# Editing a minibinder against a Bacillus Knr4/Smi1-like protein

The target is a Knr4/Smi1-like domain-containing protein from Bacillus, possibly represented here by a single domain. Its site combines loops, strands and helices, with hydrophobic side chains lying among charged ones.

Target sequence: MQNIIIKKLEPVYGKDKKTVRTGTRVFGNIDKVNWMNVVNPPLSKEEIQVFEDEMETVFPEPYKYLLSLMNGSFLANLVRIAGQPKIGGLSDEEEYFQPFDLYSFQQLYASKKIPDSYFVFADSMDLGTIYAISEENRVLELHLRNKKVLRDLGTMEEWLDLLLEEAIRI

Starting binder, 84 residues: GVEELERLYRAARREVVEEQRQAGMPAPNPPILSRLYNAYVRLLNLMEDDEDEDDEELDEEALRILRETLAEAIEEIAEIAAAR

A model of the two together, with the target as the first chain:
């Protein structure tokens, strides 16, 4: 496995992991169905193109980079990252691990206070925050209620590094 | 208003977490909590967009929707517990 997400998580969690039939990797069991980290399998370049066609848009490069590593995730028991859920043909467990749908994320956070150029792709229920990609390809953390920018978290790689450092603090 | 919606959401979240605990779920279930949170966020955005209108019927409808979402979450917890 050459995926940097998996390379970071696997050594820390050891045997405390599972792979489900869909290819989803989970790390850090909390209880029967809950895990600290849920990492869905990556999308190929062709699958990303199909996803863009379904959404009738061109994704920003940082989001395509994420999809090439994981089709949505739940990381550090904290952050939901949107993806493309598979519809149909899933067991209850497999369906439970599907990513929150990107379209639904963007509908959920549609607001006059968020610039149209921002691409909303993630949130944190516990922090009350929204994550969006700016026109300059920066990851911005927005406040849930007033939509003000709380932090510029840098490039996608920089933000992912921060998230993964949090995810391995067991 | 917004404060009342937030208070109701926080109370509903506590109730869902407690129902999960009593049903033998040792930790909060993110998908169930996500549905409640998503409902809260949608209602929060609707109130934000209609802020200048200050419609008591919108407030009443919003509170009703959140209560219905809570009831659905509790029912799902019971179904999961029964399926074990």
């Amino acid at each position: 496995m050459q995926n940097i997400i998996i390379k970071k998580l696997e050594p820390v969690y050891g045997k405390d992991k599972k792979t489900v039939r869909t290819g989803t990797r989970v790390f850090g069991n909390i209880d029967k169905v809950n895990w600290m980290n849920v990492v869905n399998p990556p999308l190929s370049k062709e699958e990303i193109q199909v996803f863009e066609d379904e959404m009738e848009t061109v994704f920003p490069e940082p989001y395509k980079y994420l999809l090439s590593l994981m089709n949505g995730s739940f990381l550090a028991n904290l952050v939901r990252i949107a993806g493309q859920p598979k519809i149909g043909g899933l067991s209850d467990e497999e369906e439970y691990f599907q990513p929150f749908d990107l379209y639904s994320f963007q509908q959920l956070y549609a607001s006059k206070k968020i610039p149209d150029s921002y691409f909303v792709f993630a949130d944190s229920m516990d922090l009350g925050t929204i994550y969006a990609i700016s026109e300059e390809n920066r990851v911005l953390e927005l406040h849930l209620r007033n939509k003000k920018v709380l932090r510029d978290l840098g490039t996608m790689e920089e933000w992912l590094d921060l998230l993964l450092e949090e995810a391995i603090r067991i | 208003g917004v404060e009342e919606l937030e208070r109701l959401y926080r109370a509903a979240r506590r109730e869902v977490v407690e129902e999960q605990r009593q049903a033998g779920m040792p930790a909060p279930n993110p998908p169930i909590l996500s549905r409640l949170y998503n409902a809260y966020v949608r209602l929060l955005n609707l109130m934000e967009d209609d802020e200048d209108e200050d419609d008591e019927e919108l407030d009443e409808e919003a509170l009703r929707i959140l209560r219905e979402t809570l009831a659905e979450a509790i029912e799902e917890i019971a179904e999961i517990a029964a399926a074990r």

The binder's second helix runs across target Tyr96, Arg80, Met125, Leu108, Tyr109 and Leu144. The loop before it meets target Asp31 and Asn34, while the first helix forms salt bridges with target Asp126 and Arg145.

All structures here are computed, and the effect of each edit is inferred from the modelled interface rather than measured. Each design modifies the best one so far, called the baseline, and is compared with it. Edited residues always belong to the binder.

1. Pro28→Leu alters a loop residue whose backbone hydrogen-bonds to target Asn34. Predicted binding is unchanged, and the baseline stays. Leucine keeps the bond, as is reasonable for a contact made through the main chain.

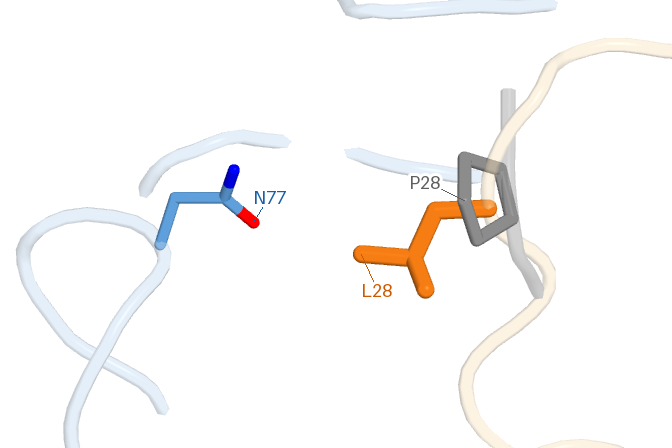
Pro28→Leu near target Asn77, with the old side chain gray, the new one orange and target residues blue. The close-ups each come from a single predicted structure, whose polar contacts are dashed; the text goes by what most predictions agree on, which may be fewer bonds.

2. Pro30→Arg and Asn38→Asp both lie in the second helix. Pro30 grazes target Asn34 and Tyr96, while Asn38 hydrogen-bonds to target Arg80 and rests on Leu108. The calculation has no real preference, so neither edit is kept. Arg30 reaches target Phe74 and Asn77, and Asp38 forms a salt bridge with Arg80. Loss of the backbone bond from binder Ala27 to target Asp31 may offset these gains.

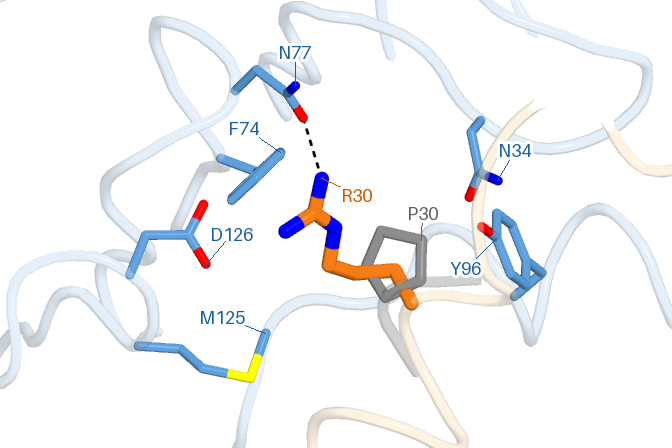
Pro30→Arg among target Asn34, Phe74, Asn77, Tyr96, Met125 and Asp126.

3. Ala27→His enlarges a loop residue whose backbone bonds to target Asp31. The design is predicted to bind about as well as the baseline, which stands. Histidine lies against target Ile30, but the loop gives up its backbone bonds to Asp31 and Asn34, apparently an even trade.

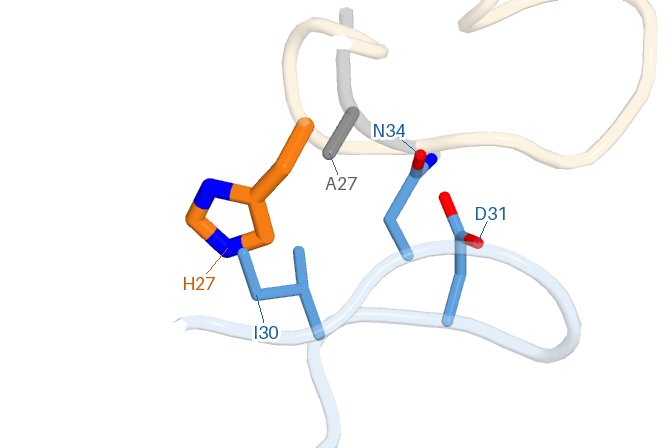
Ala27→His beside target Ile30, Asp31 and Asn34.

4. Pro31→Asn replaces a proline that sits against target Tyr96, near the start of the second helix. The result is a far better predicted binder and becomes the baseline. Asn31 hydrogen-bonds to target Asn34, binder Pro26 and Ala27 settle onto target Ile30, and binder Arg13 gains a bond to the backbone of target Met125. The loop's earlier backbone bonds to Asp31 and Asn34 disappear. Asparagine supplies hydrogen-bond donors that proline lacks, and its greater backbone freedom probably helps the loop reseat.

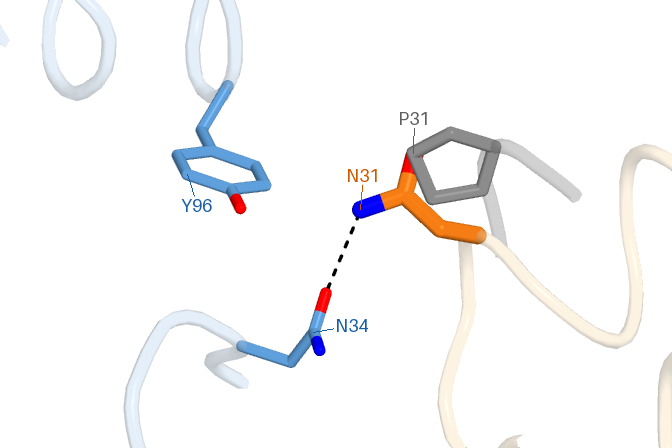
Pro31→Asn with target Asn34 and Tyr96.

5. Asn29→Leu is paired with Leu44→Met. In the loop, Asn29 hydrogen-bonds to target Asp31 and Asn34; in the second helix, Leu44 lies on target Leu144 and Arg145. The calculation disfavors the pair, and it is dropped. Met44 keeps the same partners, but Leu29 only brushes target Val33 and Asn34. Giving up hydrogen bonds for so little packing is a plausible cause, although the edits are not separated.

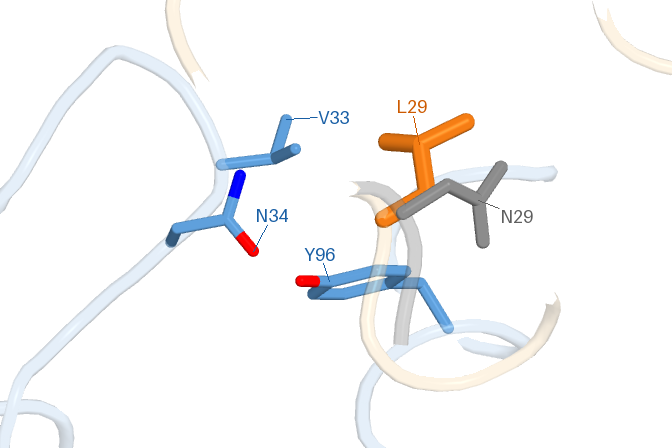
Asn29→Leu near target Val33, Asn34 and Tyr96, with the old binder laid onto the new pose.

6. Glu3→Gln and Arg13→Asp change the first helix. Glu3 scarcely reaches target Arg145, whereas Arg13 pairs with target Asp126 and bonds to the Met125 backbone. This is a far poorer predicted binder and is discarded. Neither new residue holds a steady contact. The likeliest explanation is that Asp13 both removes the arginine's interactions and brings a negative charge toward Asp126, though Gln3 may contribute.

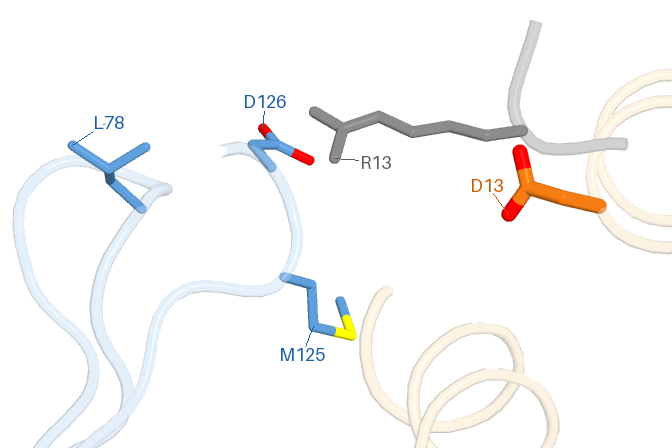
Arg13→Asp with target Leu78, Met125 and Asp126.

7. Tyr37→Lys removes a second-helix ring that rests on target Met125 and Leu144, while Ile80→Val shortens a third-helix residue at the fringe of target Asp31. The design is disfavored, leaving the baseline in place. Val80 has no lasting contact. Lys37 still touches Leu144, and it gains a salt bridge to target Asp123 and a bond to the Ser124 backbone, but it leaves Met125. Burying a charged group is costly, so these polar contacts may not repay the loss of the ring.

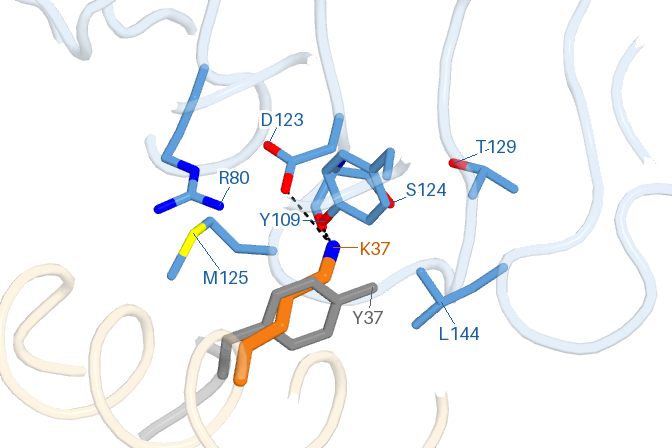
Tyr37→Lys among target Arg80, Tyr109, Asp123, Ser124, Met125, Thr129 and Leu144.

8. Arg13→Met and Tyr37→Phe remove the arginine's links to target Met125 and Asp126 and the hydroxyl of the ring lying on Met125 and Leu144. Predicted binding holds level, and the edits are not carried forward. Met13 only skims Met125, while binder Tyr9 picks up the bond to that residue's backbone. Phe37 keeps the tyrosine's partners and adds target Arg80 and Asp123. The ring seems to matter more than its hydroxyl, and the Arg13 salt bridge is dispensable in this combination.

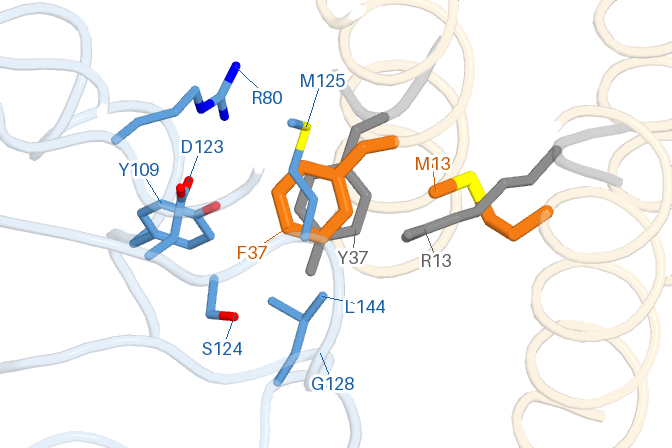
Tyr37→Phe and Arg13→Met with target Arg80, Tyr109, Asp123, Ser124, Met125, Gly128 and Leu144.

9. Pro28→Trp, Pro30→Met, Ala39→Ser and Glu48→Ala span the loop and second helix. Pro28 lightly touches target Ile30 and Asn77, Pro30 lies on Asn34, Ala39 has no steady partner, and Glu48 just reaches Lys113 and Lys147. Together they give a poorer predicted binder, which is set aside. The pose shifts, with Met30 on target Phe74 and Tyr96, Trp28 grazing Tyr96, and Ser39 and Ala48 making no steady contact. Binder Pro26 and Ala27 leave target Ile30, which may explain the decline, but no single edit can be blamed.

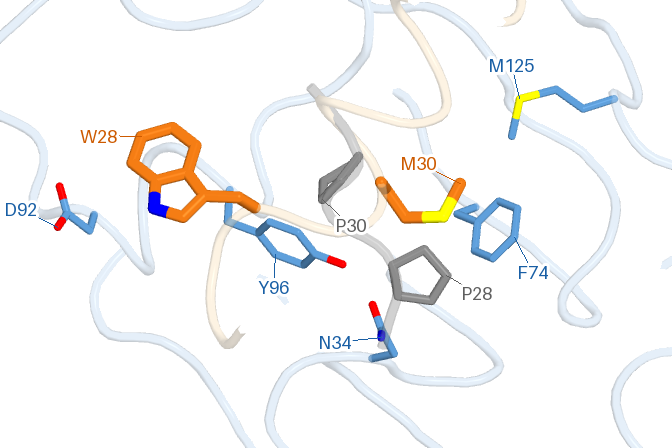
Pro30→Met and Pro28→Trp near target Asn34, Phe74, Asp92, Tyr96 and Met125, with the old binder laid onto the new pose.

10. Asn29→Asp puts a charge on the loop residue that hydrogen-bonds to target Asp31 and Asn34. The calculation disfavors it, so Asn29 stays. Asp29 makes only glancing contact with target Asn34 and Tyr96, and binder Pro26 comes off target Ile30. Aspartate's side chain cannot donate the amide's hydrogen bonds and is probably repelled by Asp31.

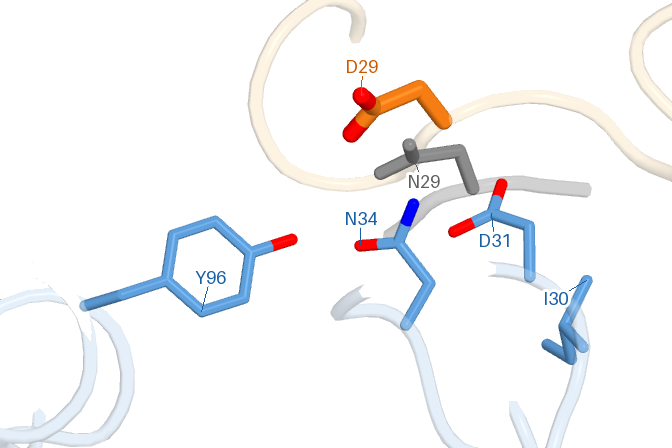
Asn29→Asp with target Ile30, Asp31, Asn34 and Tyr96.

11. Arg13→Met, Ser34→Val, Leu44→Val and Arg84→Glu are made together. Arg13 holds target Met125 and Asp126, Ser34 sits loosely by Phe74, Arg80 and Met125, Leu44 covers Leu144 and Arg145, and the terminal Arg84 has no steady partner. The design is strongly disfavored and is dropped. No reliable pose emerges, so contacts cannot explain the result. Met13 is tolerated in design 8, which casts some suspicion on the valines, whose branched side chains suit a helix poorly.

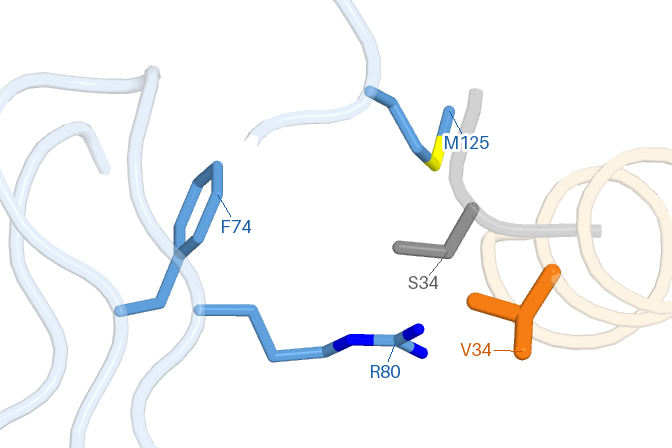
Ser34→Val beside target Phe74, Arg80 and Met125.

12. Glu60→Ala changes a third-helix residue with no steady target contact. The calculation is indifferent, and the baseline is retained. Alanine likewise has no partner, consistent with a position outside the interface.

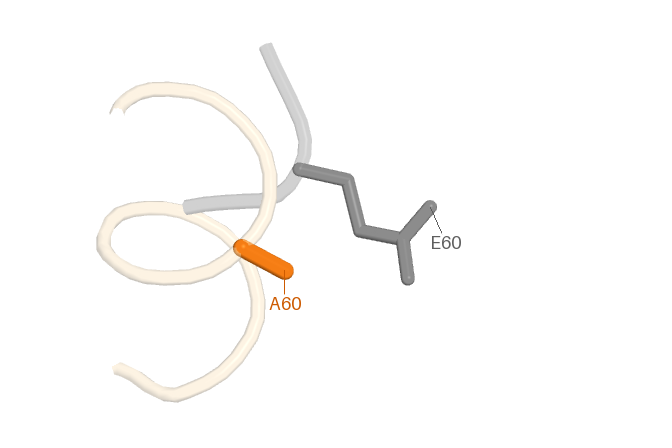
Glu60→Ala, with no target residue close enough to be drawn.

13. Asn29→Leu, Leu33→Met, Asn38→Asp and Leu44→Met are combined. Asn29 bonds to target Asp31 and Asn34, Leu33 grazes Leu78 and Met125, Asn38 bonds to Arg80, and Leu44 lies on Leu144 and Arg145. This is a better predicted binder, and all four edits enter the baseline. Leu29 now nestles against target Ile30 and Asn34, Asp38 forms a salt bridge with Arg80, Met33 skims Met125, and Met44 keeps the leucine's partners. Binder Met25 also reaches target Asp31.

The contrast with design 5 shows that adding Met33 and Asp38 turns a disfavored pair into a favored set. The salt bridge and a better-seated Leu29 are plausible reasons, but Asp38 brings no net gain alongside Arg30 in design 2, so the credit belongs to the combination.

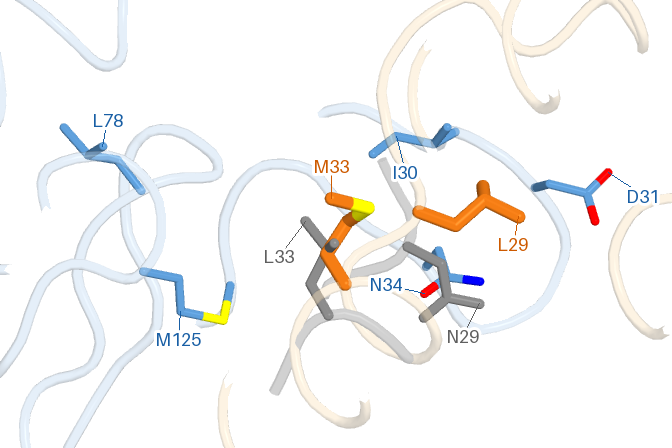
Asn29→Leu and Leu33→Met with target Ile30, Asp31, Asn34, Leu78 and Met125.

14. Ala27→Leu enlarges a loop residue that now rests on target Ile30. The design is a much poorer predicted binder and is not kept. Leu27 merely brushes target Val33, while binder Met25, Pro26 and Pro28 lose their contacts with target Asp31, Ile30 and Asn77, respectively. Histidine is tolerated here in design 3, before the loop reseats, so the dislike of bulk probably belongs to the loop's present arrangement.

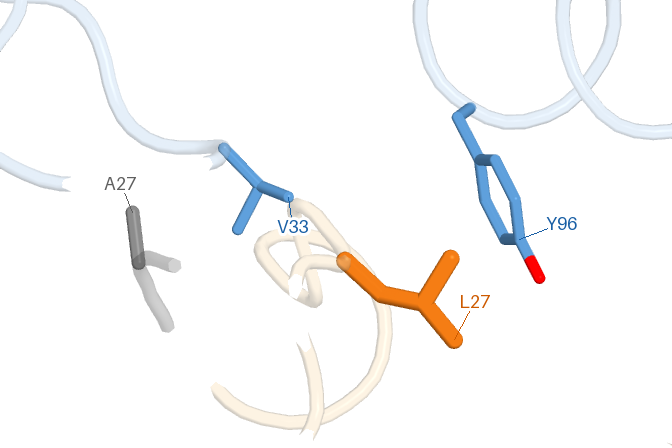
Ala27→Leu near target Val33 and Tyr96, with the old binder laid onto the new pose.

15. Pro26→Val replaces the neighboring loop residue, which also lies on target Ile30. The calculation strongly disfavors the edit, and the proline stays. The complex has no dependable pose from which to read contacts. Since valine is similarly sized and hydrophobic, the proline ring may matter chiefly for holding the loop in shape.

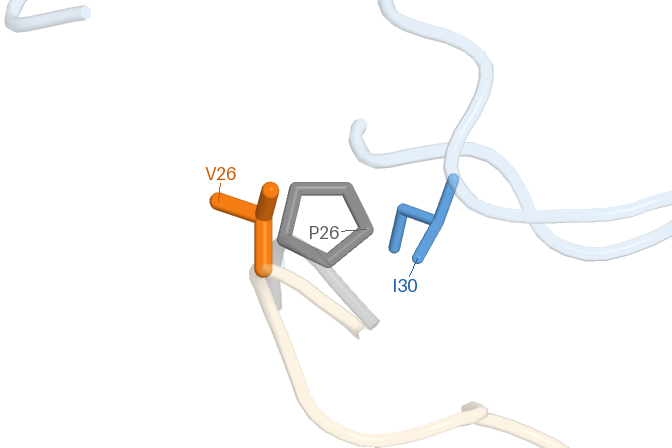
Pro26→Val beside target Ile30, with the variant laid onto the earlier design's pose.

16. Gln22→Ala changes a first-helix residue with no steady partner, and Met25→Phe changes a loop residue lying against target Asp31. The calculation favors the pair, which joins the baseline. Ala22 stays clear of the target, while Phe25 keeps the Asp31 contact. Binder Leu29 now touches Asp31 too, and binder Glu48 forms a salt bridge with target Lys113. A rigid ring may steady the loop and alanine may stabilize the helix, but their contributions are not separated.

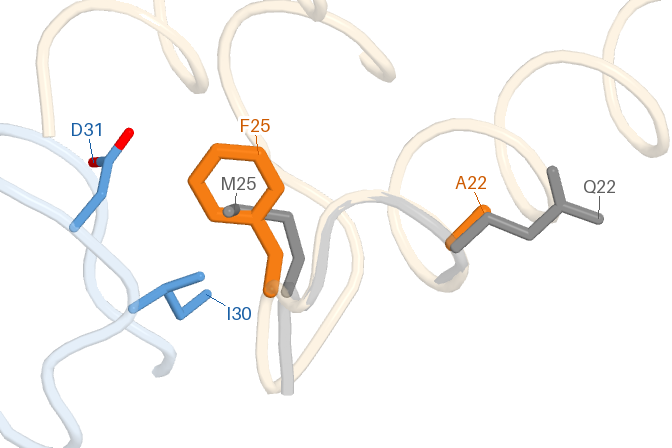
Met25→Phe and Gln22→Ala with target Ile30 and Asp31.

Design 16 is the best overall, a far better predicted binder than the start, with a confidently modelled interface. It carries Gln22→Ala, Met25→Phe, Asn29→Leu, Pro31→Asn, Leu33→Met, Asn38→Asp and Leu44→Met.

Final sequence: GVEELERLYRAARREVVEEQRAAGFPAPLPNIMSRLYDAYVRLMNLMEDDEDEDDEELDEEALRILRETLAEAIEEIAEIAAAR

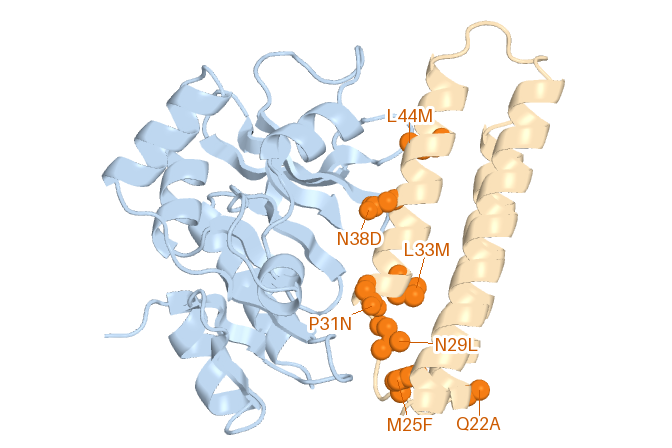
The whole final complex, with the target pale blue, the binder pale orange and side chains that differ from the start as orange spheres.

Against this target, the predictions favor a well-shaped binder loop over target Ile30, Asp31 and Asn34. That means proline at 26, a small residue at 27 and, most clearly, asparagine at 31 to bond with Asn34. Phenylalanine at 25 and leucine at 29 are favored in the company of the other retained edits.

Along the second helix, the modelled interface rests on an aromatic ring at 37 over target Met125 and Leu144, valine at 41 against Leu108, Tyr109 and Leu144, and leucine or methionine at 44. Complementary charges surround this core: binder Asp38 meets target Arg80, Glu48 meets Lys113, Glu6 meets Arg145, and Arg13 meets Asp126, although methionine at 13 can be tolerated.

The predictions argue against aspartate at 29, leucine at 27 in the reseated loop, and valine at 26. On the weaker evidence of combined edits, they also discourage aspartate at 13, lysine at 37, and valines at 34 and 44.